Client: My target is a GyrI-like domain-containing protein from Eubacteriales: MCQKQFTGGKYARFTHTGKVDTLLQSYQYIWGTWLFVSNVELEVQDDFECYNERFLGADNLQSQIDIYFPIK

My starting design is an 82-residue minibinder: SSRKIRRFYRLVSKFRKHIKRHPGDASRAFREFKKQVRDLAEDDRELKEAVDSAEGFVENLENNGKPPPPPPNVTVEIIDIN

This is the structural model for those sequences.
């Protein structure tokens, strides 16, 4: 169940594995480390989360959540 | 606004290119980056948190010569959606 339909184009897709309450730690890595070391440029469009069949519930350690950042 | 986020990403890109060329200059360059983004981040909690998180990145780069490793529970892929 994806939060937003894709408009086409390039994305950096981050896959978070674990509980929803640790999702902030993944965002902290993206914003605080990955943004500063990557070779890509982000588009100004909003990032979004995608929940699909790999999401097994908010408290399941095996749940996967995809976070999409539009890139140039 | 989209103008503020666009300027923020431009400043990040400039800082990122500089530290790749001059890794020993990371702390000084980060101080200049923080001055340049201060007004942009003042009203934006996510941008402020991003700048605060990057302080640890800069300290790790200066102390260990490389950025912090990614956490084990997150992976990244570049995808192209047609």
């Amino acid at each position: 169940m994806c939060q937003k339909q894709f408009t086409g184009g390039k994305y950096a897709r981050f896959t978070h594995t674990g509980k929803v309450d640790t999702l902030l730690q993944s965002y902290q890595y993206i914003w605080g480390t990955w943004l500063f070391v990557s070779n890509v440029e982000l588009e100004v469009q909003d990032d979004f989360e995608c929940y699909n069949e790999r999401f097994l519930g908010a408290d399941n350690l095996q749940s996967q959540i995809d976070i999409y950042f539009p890139i140039k | 606004s989209s103008r503020k986020i666009r300027r923020f990403y431009r400043l990040v890109s400039k800082f990122r290119k500089h530290i790749k060329r001059h890794p020993g200059d990371a702390s000084r360059a980060f101080r200049e980056f923080k001055k340049q983004v201060r007004d942009l981040a003042e009203d934006d909690r996510e941008l402020k948190e991003a700048v605060d998180s990057a302080e640890g990145f800069v300290e790790n780069l200066e102390n260990n010569g490389k950025p912090p490793p990614p956490p084990p529970n997150v992976t990244v892929e570049i995808i192209d959606i047609n």

What does the site look like?

Consultant: All structures and mutation outcomes here are computed predictions, not measurements. The binder's helices gather around a hydrophobic helical patch at target W31, L35, F36 and V37. A proline-rich binder loop crosses target Y29, and the binder's terminal strand pairs with the target strand running from G9 to T17. Each variant builds on the working design, the best so far.

Client: Rate F57I with P71V as positive, negative or null for affinity.

Consultant: Negative, most likely. Binder position 57 leaves target F36 and V37 for Q28, while V71 keeps target Y29 and adds Q25. The pose shifts, and the first helix loses hydrophobic contacts, which a new salt bridge to target D47 apparently cannot offset.

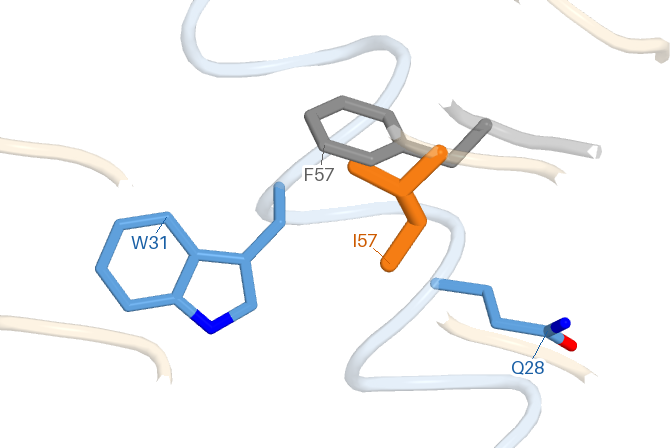
F57I near target Q28 and W31, with the old binder overlaid on the new pose, the old side chain gray, the new orange and target residues blue. Throughout, dashed lines are the polar contacts of just the one model drawn; some don't hold up in repeat predictions, and the text doesn't count them.

Client: Does Y9F with A50Y lose or gain affinity?

Consultant: It loses predicted affinity. Binder position 9 moves from target L42 to Y27, Q28 and W31, while position 50 exchanges target W31 for L24. The bulkier Y50 may force the accompanying pose shift, but neither mutation is isolated.

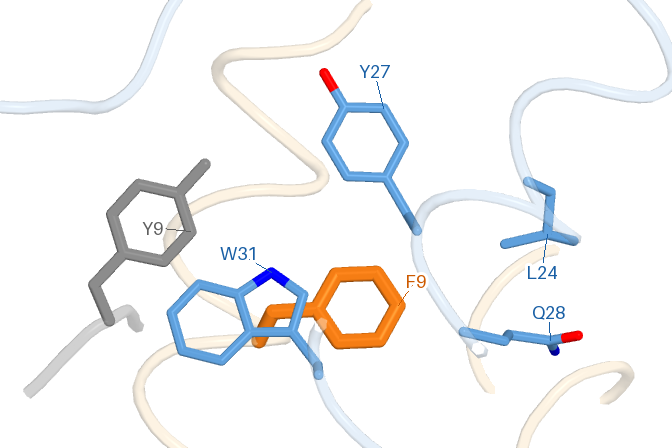
Y9F near target L24, Y27, Q28 and W31, with the old binder overlaid on the new pose.

Client: Categorise L47F with P71R: affinity-enhancing, reducing or neutral.

Consultant: Affinity-reducing, as modelled. Binder position 47 has no stable contact either way, and R71 only grazes target Y29, where proline rested. The pose shifts, perhaps because the loop loses stiffness.

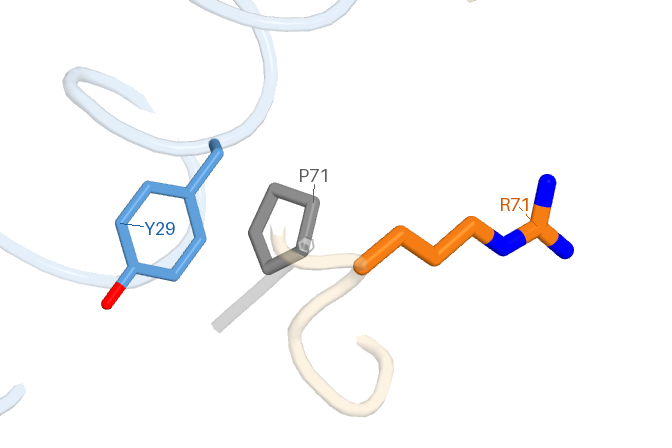
P71R beside target Y29.

Client: I only have budget for improved binding. Does R16K with F57L qualify?

Consultant: It qualifies; predicted binding goes up, and this becomes the working design. In the first helix, K16 keeps arginine's hydrogen bonds to the backbone of target L35, S38 and V40, and adds a salt bridge to E41. A positive group suits the carbonyls exposed at a helix end. Binder L57 still covers target F36 and V37, so either mutation could be responsible.

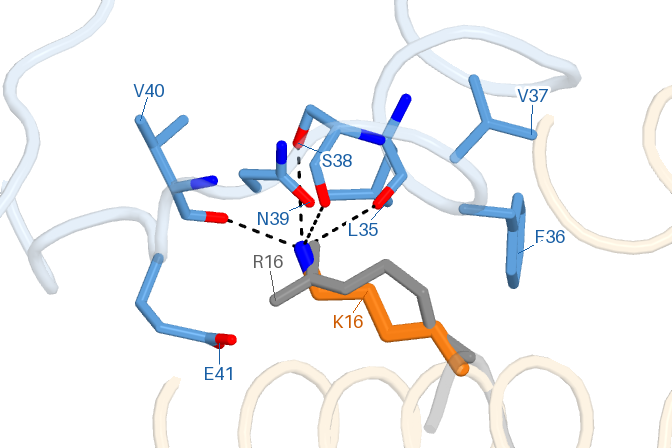
R16K beside target L35 through E41.

Client: Does A54I with T75K leave binding intact?

Consultant: No, it is predicted to impair binding. Binder I54 still meets target F36, and K75 keeps the backbone bond to target T15, so these contacts don't explain it. Losses elsewhere may matter, including binder F33 against target F36 and the salt bridge to target E41.

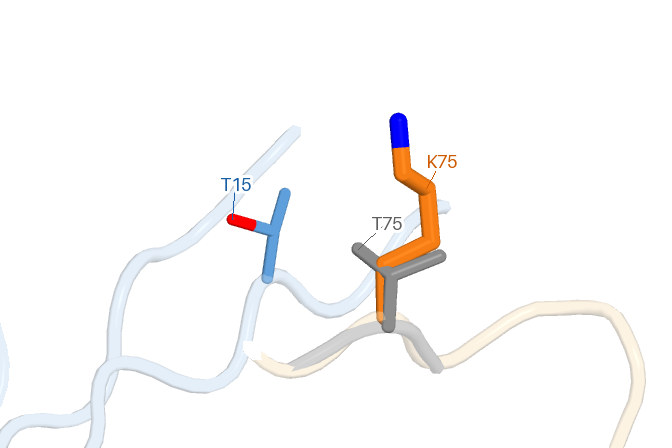
T75K beside target T15.

Client: How does I78V with D80L rate for affinity?

Consultant: Null, most likely, so the working design stays. On the binder strand, the smaller V78 keeps target I71 but loses A12, while L80 settles against target G9 and K10, which aspartate only brushed. The effects may cancel.

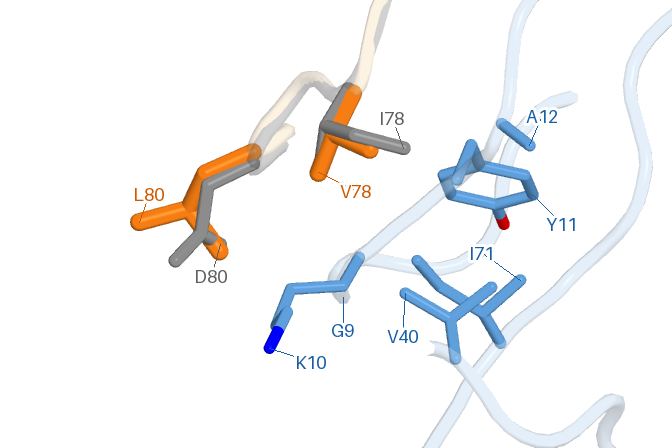
I78V and D80L with target G9 through A12, V40 and I71.

Client: Is affinity lost or gained with V76P and I79P?

Consultant: Lost, by a large predicted margin. Binder P76 still touches target F14, but P79 gives up the backbone bond to target Y11 and packing against Y11, R13 and Y68, meeting A12 instead. Proline lacks an amide hydrogen, so it probably disrupts strand pairing.

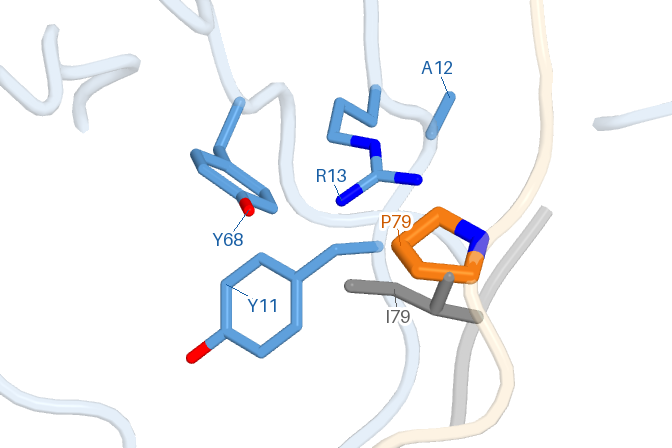
I79P with target Y11, A12, R13 and Y68.

Client: Which affinity category fits E49Q with N82H?

Consultant: Neutral, by prediction. Binder position 49 has no lasting contact before or after, and the terminal residue loses only a faint touch on target G8. Neither mutation is kept.

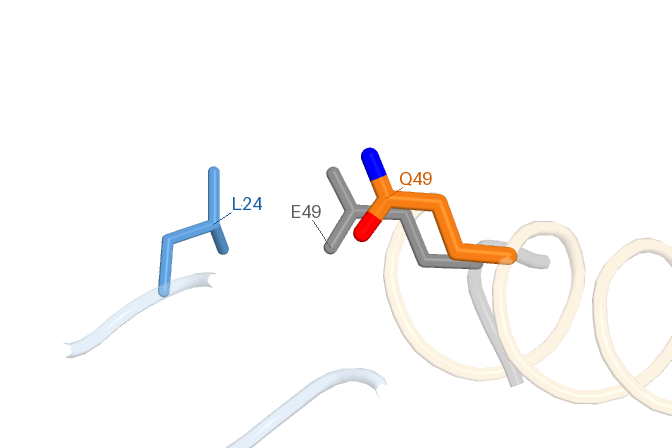
E49Q near target L24.

Client: Does P71Q with V76Y earn a place in my budget?

Consultant: It doesn't; predicted binding drops sharply. Binder Q71 stays on target Y29, and Y76 reaches target W34 as well as F14. However, binder N73 loses hydrogen bonds to target H16 and T17, suggesting that a bulky ring or a looser loop unsettles the strand's entrance.

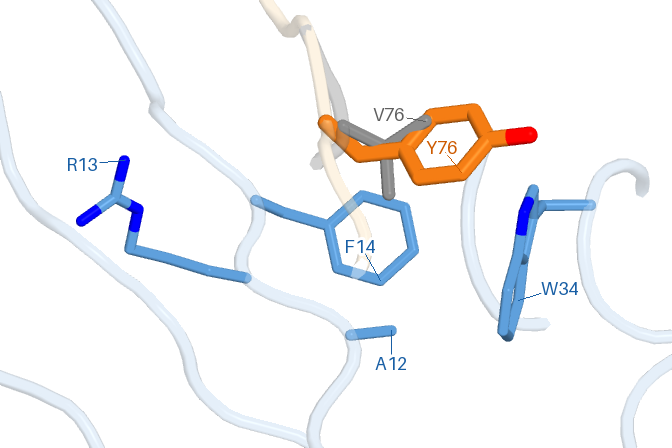
V76Y with target A12, R13, F14 and W34.

Client: Does binding survive P70L with I81Q?

Consultant: Yes, essentially untouched in the prediction. Binder L70 stays against target Y29 and adds a hydrogen bond through its backbone. Q81 trades target Y11 for G8 but retains F6 and the backbone bond to G9, which may matter more. The working design is unchanged.

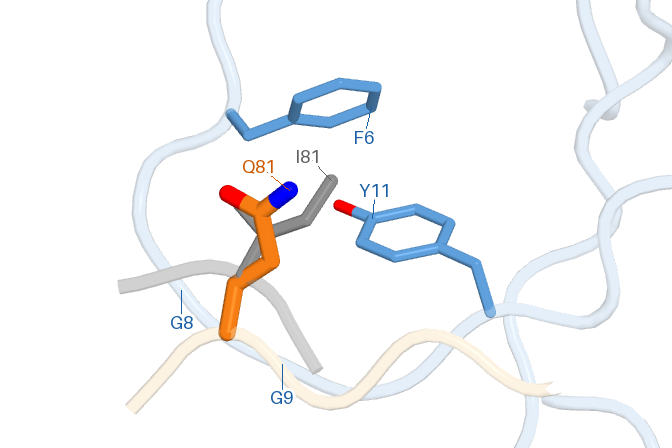
I81Q with target F6, G8, G9 and Y11.

Client: Is L57I with V76A positive, negative or null?

Consultant: Strongly negative, most likely. Binder I57 slips from target F36 and V37 to T33, echoing isoleucine's earlier departure from that patch. A76 touches target F14 and W34 but offers less hydrophobic bulk than valine. Either could contribute.

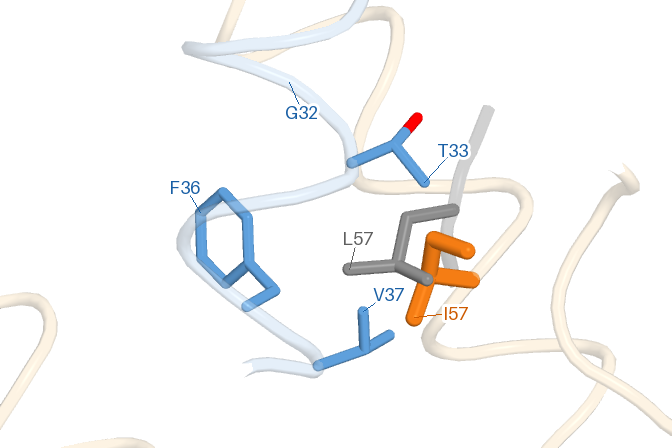
L57I with target G32, T33, F36 and V37.

Client: Does A54S with T75H gain or lose affinity against the working design?

Consultant: It is expected to lose affinity. Binder S54 keeps target F36 and adds G32, while H75 preserves the backbone bond to target T15. A hydroxyl may be costly in that hydrophobic patch, and binder Y9 and K16 also lose target W31 and E41, respectively.

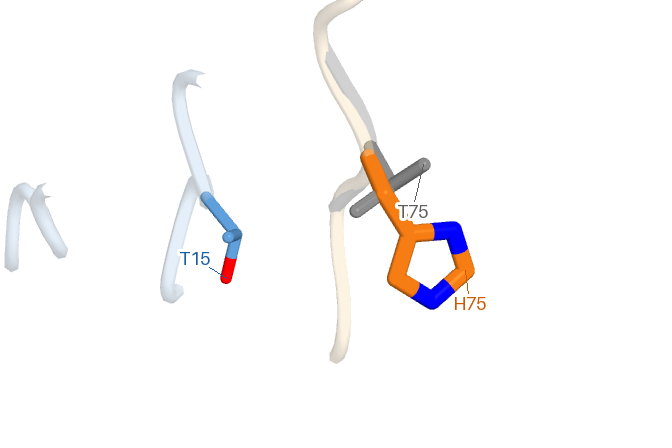
T75H beside target T15.

Client: Categorise I79P with I81P for affinity.

Consultant: Severely affinity-reducing, as computed. Both binder positions disengage, losing their backbone bonds to target Y11 and G9 along with their side-chain packing. Proline again seems incompatible with this strand.

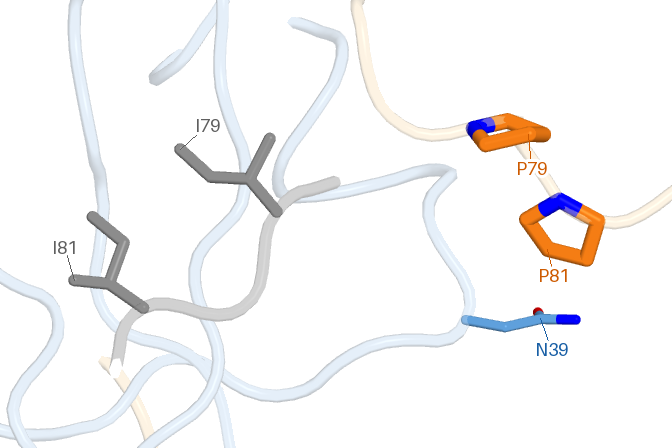
I79P and I81P with target N39, with the old binder overlaid on the new pose.

Client: Does K20G with I79V qualify as an improvement worth funding?

Consultant: It doesn't; predicted binding is flat. Binder G20 drops the hydrogen bond to target N39. V79 loses target Y68 but still meets Y11 and R13 and keeps its backbone bond. Set against the prolines, this suggests that pairing matters more here than side-chain reach.

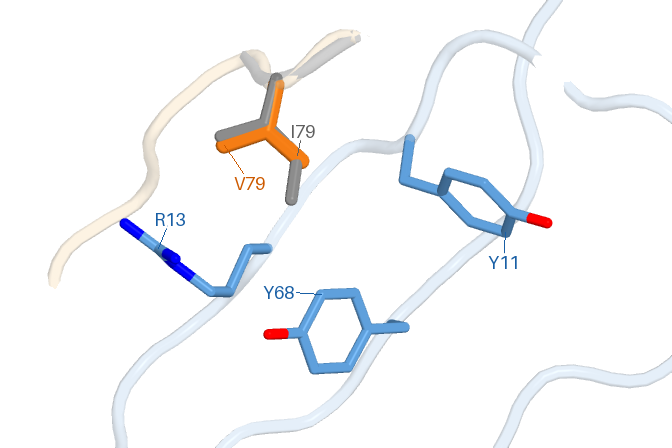
I79V with target Y11, R13 and Y68.

Client: Does A54M with L57Y leave binding intact?

Consultant: Yes, and predicted binding improves greatly, making this the working design. In the third helix, M54 reaches target W31 as well as F36, while Y57 keeps target F36 and exchanges V37 for G32. Flexible methionine can fit between aromatic rings, and glycine leaves room for a flat ring above it. Binder F8 also gains target W31, and Y9 a hydrogen bond to target D47. The credit belongs to the pair, which wins despite losing binder K16's salt bridge.

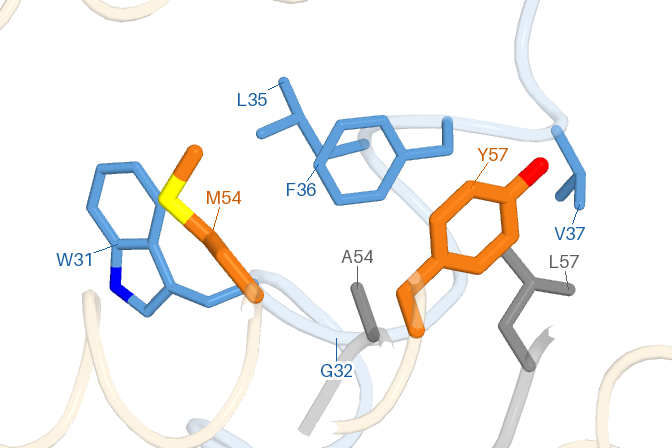
A54M and L57Y with target W31, G32, L35, F36 and V37.

Client: Rate K17R with P70K for affinity.

Consultant: Positive, most likely, and both join the working design. Binder R17 keeps lysine's salt bridge to target E41, and K70 stays on target Y29, so their contacts don't explain the gain. A new hydrogen bond from binder P68's backbone to target T33 may reflect a better-seated loop.

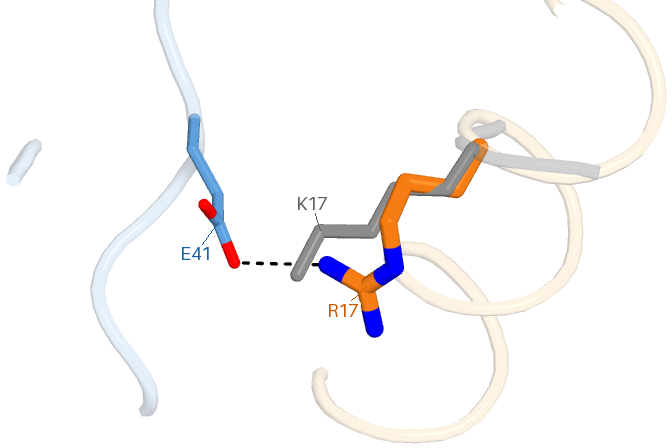
K17R beside target E41.

Client: Does F8L with Y57N lose or gain affinity?

Consultant: It loses a great deal of predicted affinity. Binder L8 still touches target W31. N57 hydrogen-bonds to target T33 and the G32 backbone but no longer covers F36. Those polar bonds are probably a poor substitute for a ring, though F8L may share the blame.

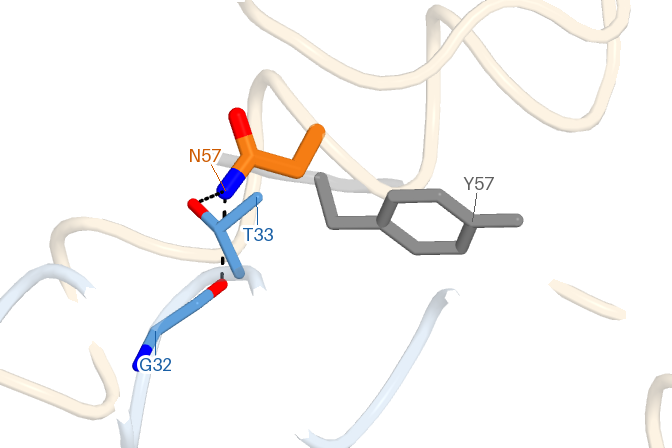
Y57N with target G32 and T33, with the old binder overlaid on the new pose.

Client: Is S13I with E77D affinity-enhancing, reducing or neutral?

Consultant: Neutral, as modelled, so neither is kept. Binder I13 rests against target E41 and L42, which serine only skimmed, without evident benefit. The shorter D77 preserves both the backbone bond and the salt bridge to target R13.

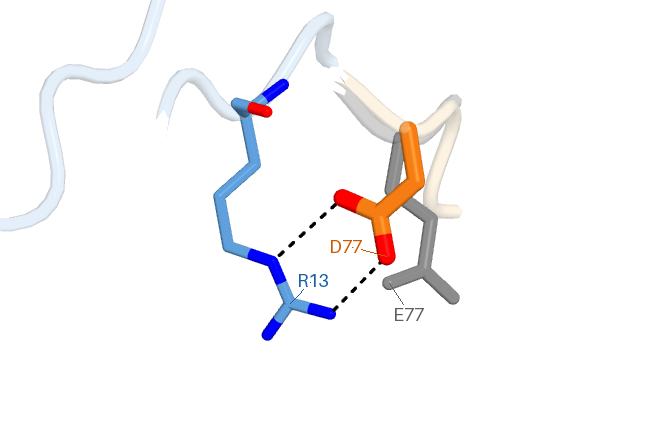
E77D beside target R13.

Client: Which design is best overall?

Consultant: The one carrying R16K, K17R, A54M, F57Y (by way of leucine) and P70K. It has a confidently modelled interface and is predicted to bind far better than the start: SSRKIRRFYRLVSKFKRHIKRHPGDASRAFREFKKQVRDLAEDDRELKEAVDSMEGYVENLENNGKPPPKPPNVTVEIIDIN

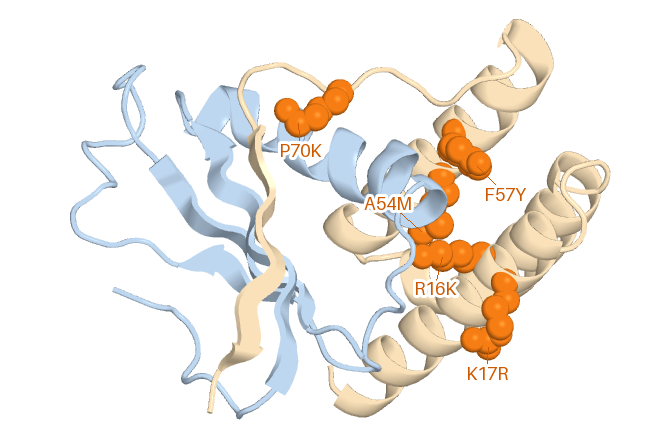
The final complex, with the target pale blue, the binder pale orange and side chains that differ from the start as orange spheres.

Client: What does this target want from a binder?

Consultant: Because the mutations come in pairs, preferences at single positions are inferences. The predictions favor hydrophobic cover over target W31, G32, L35 and F36, best supplied by methionine at binder position 54 with tyrosine at 57, alongside aromatics at 8 and 9. They also favor positive side chains at binder 16 and 17, facing the target's helix-end carbonyls and E41.

Along the binder strand, they favor unbroken backbone pairing, with threonine at 75, valine at 76, an acid at 77 facing target R13, and isoleucine or valine at 78 and 79. In the loop, position 70 tolerates change, while every variant replacing P71 fares worse.

They argue against proline in the strand, alanine or tyrosine at 76, isoleucine or serine at 54, and isoleucine or asparagine at 57.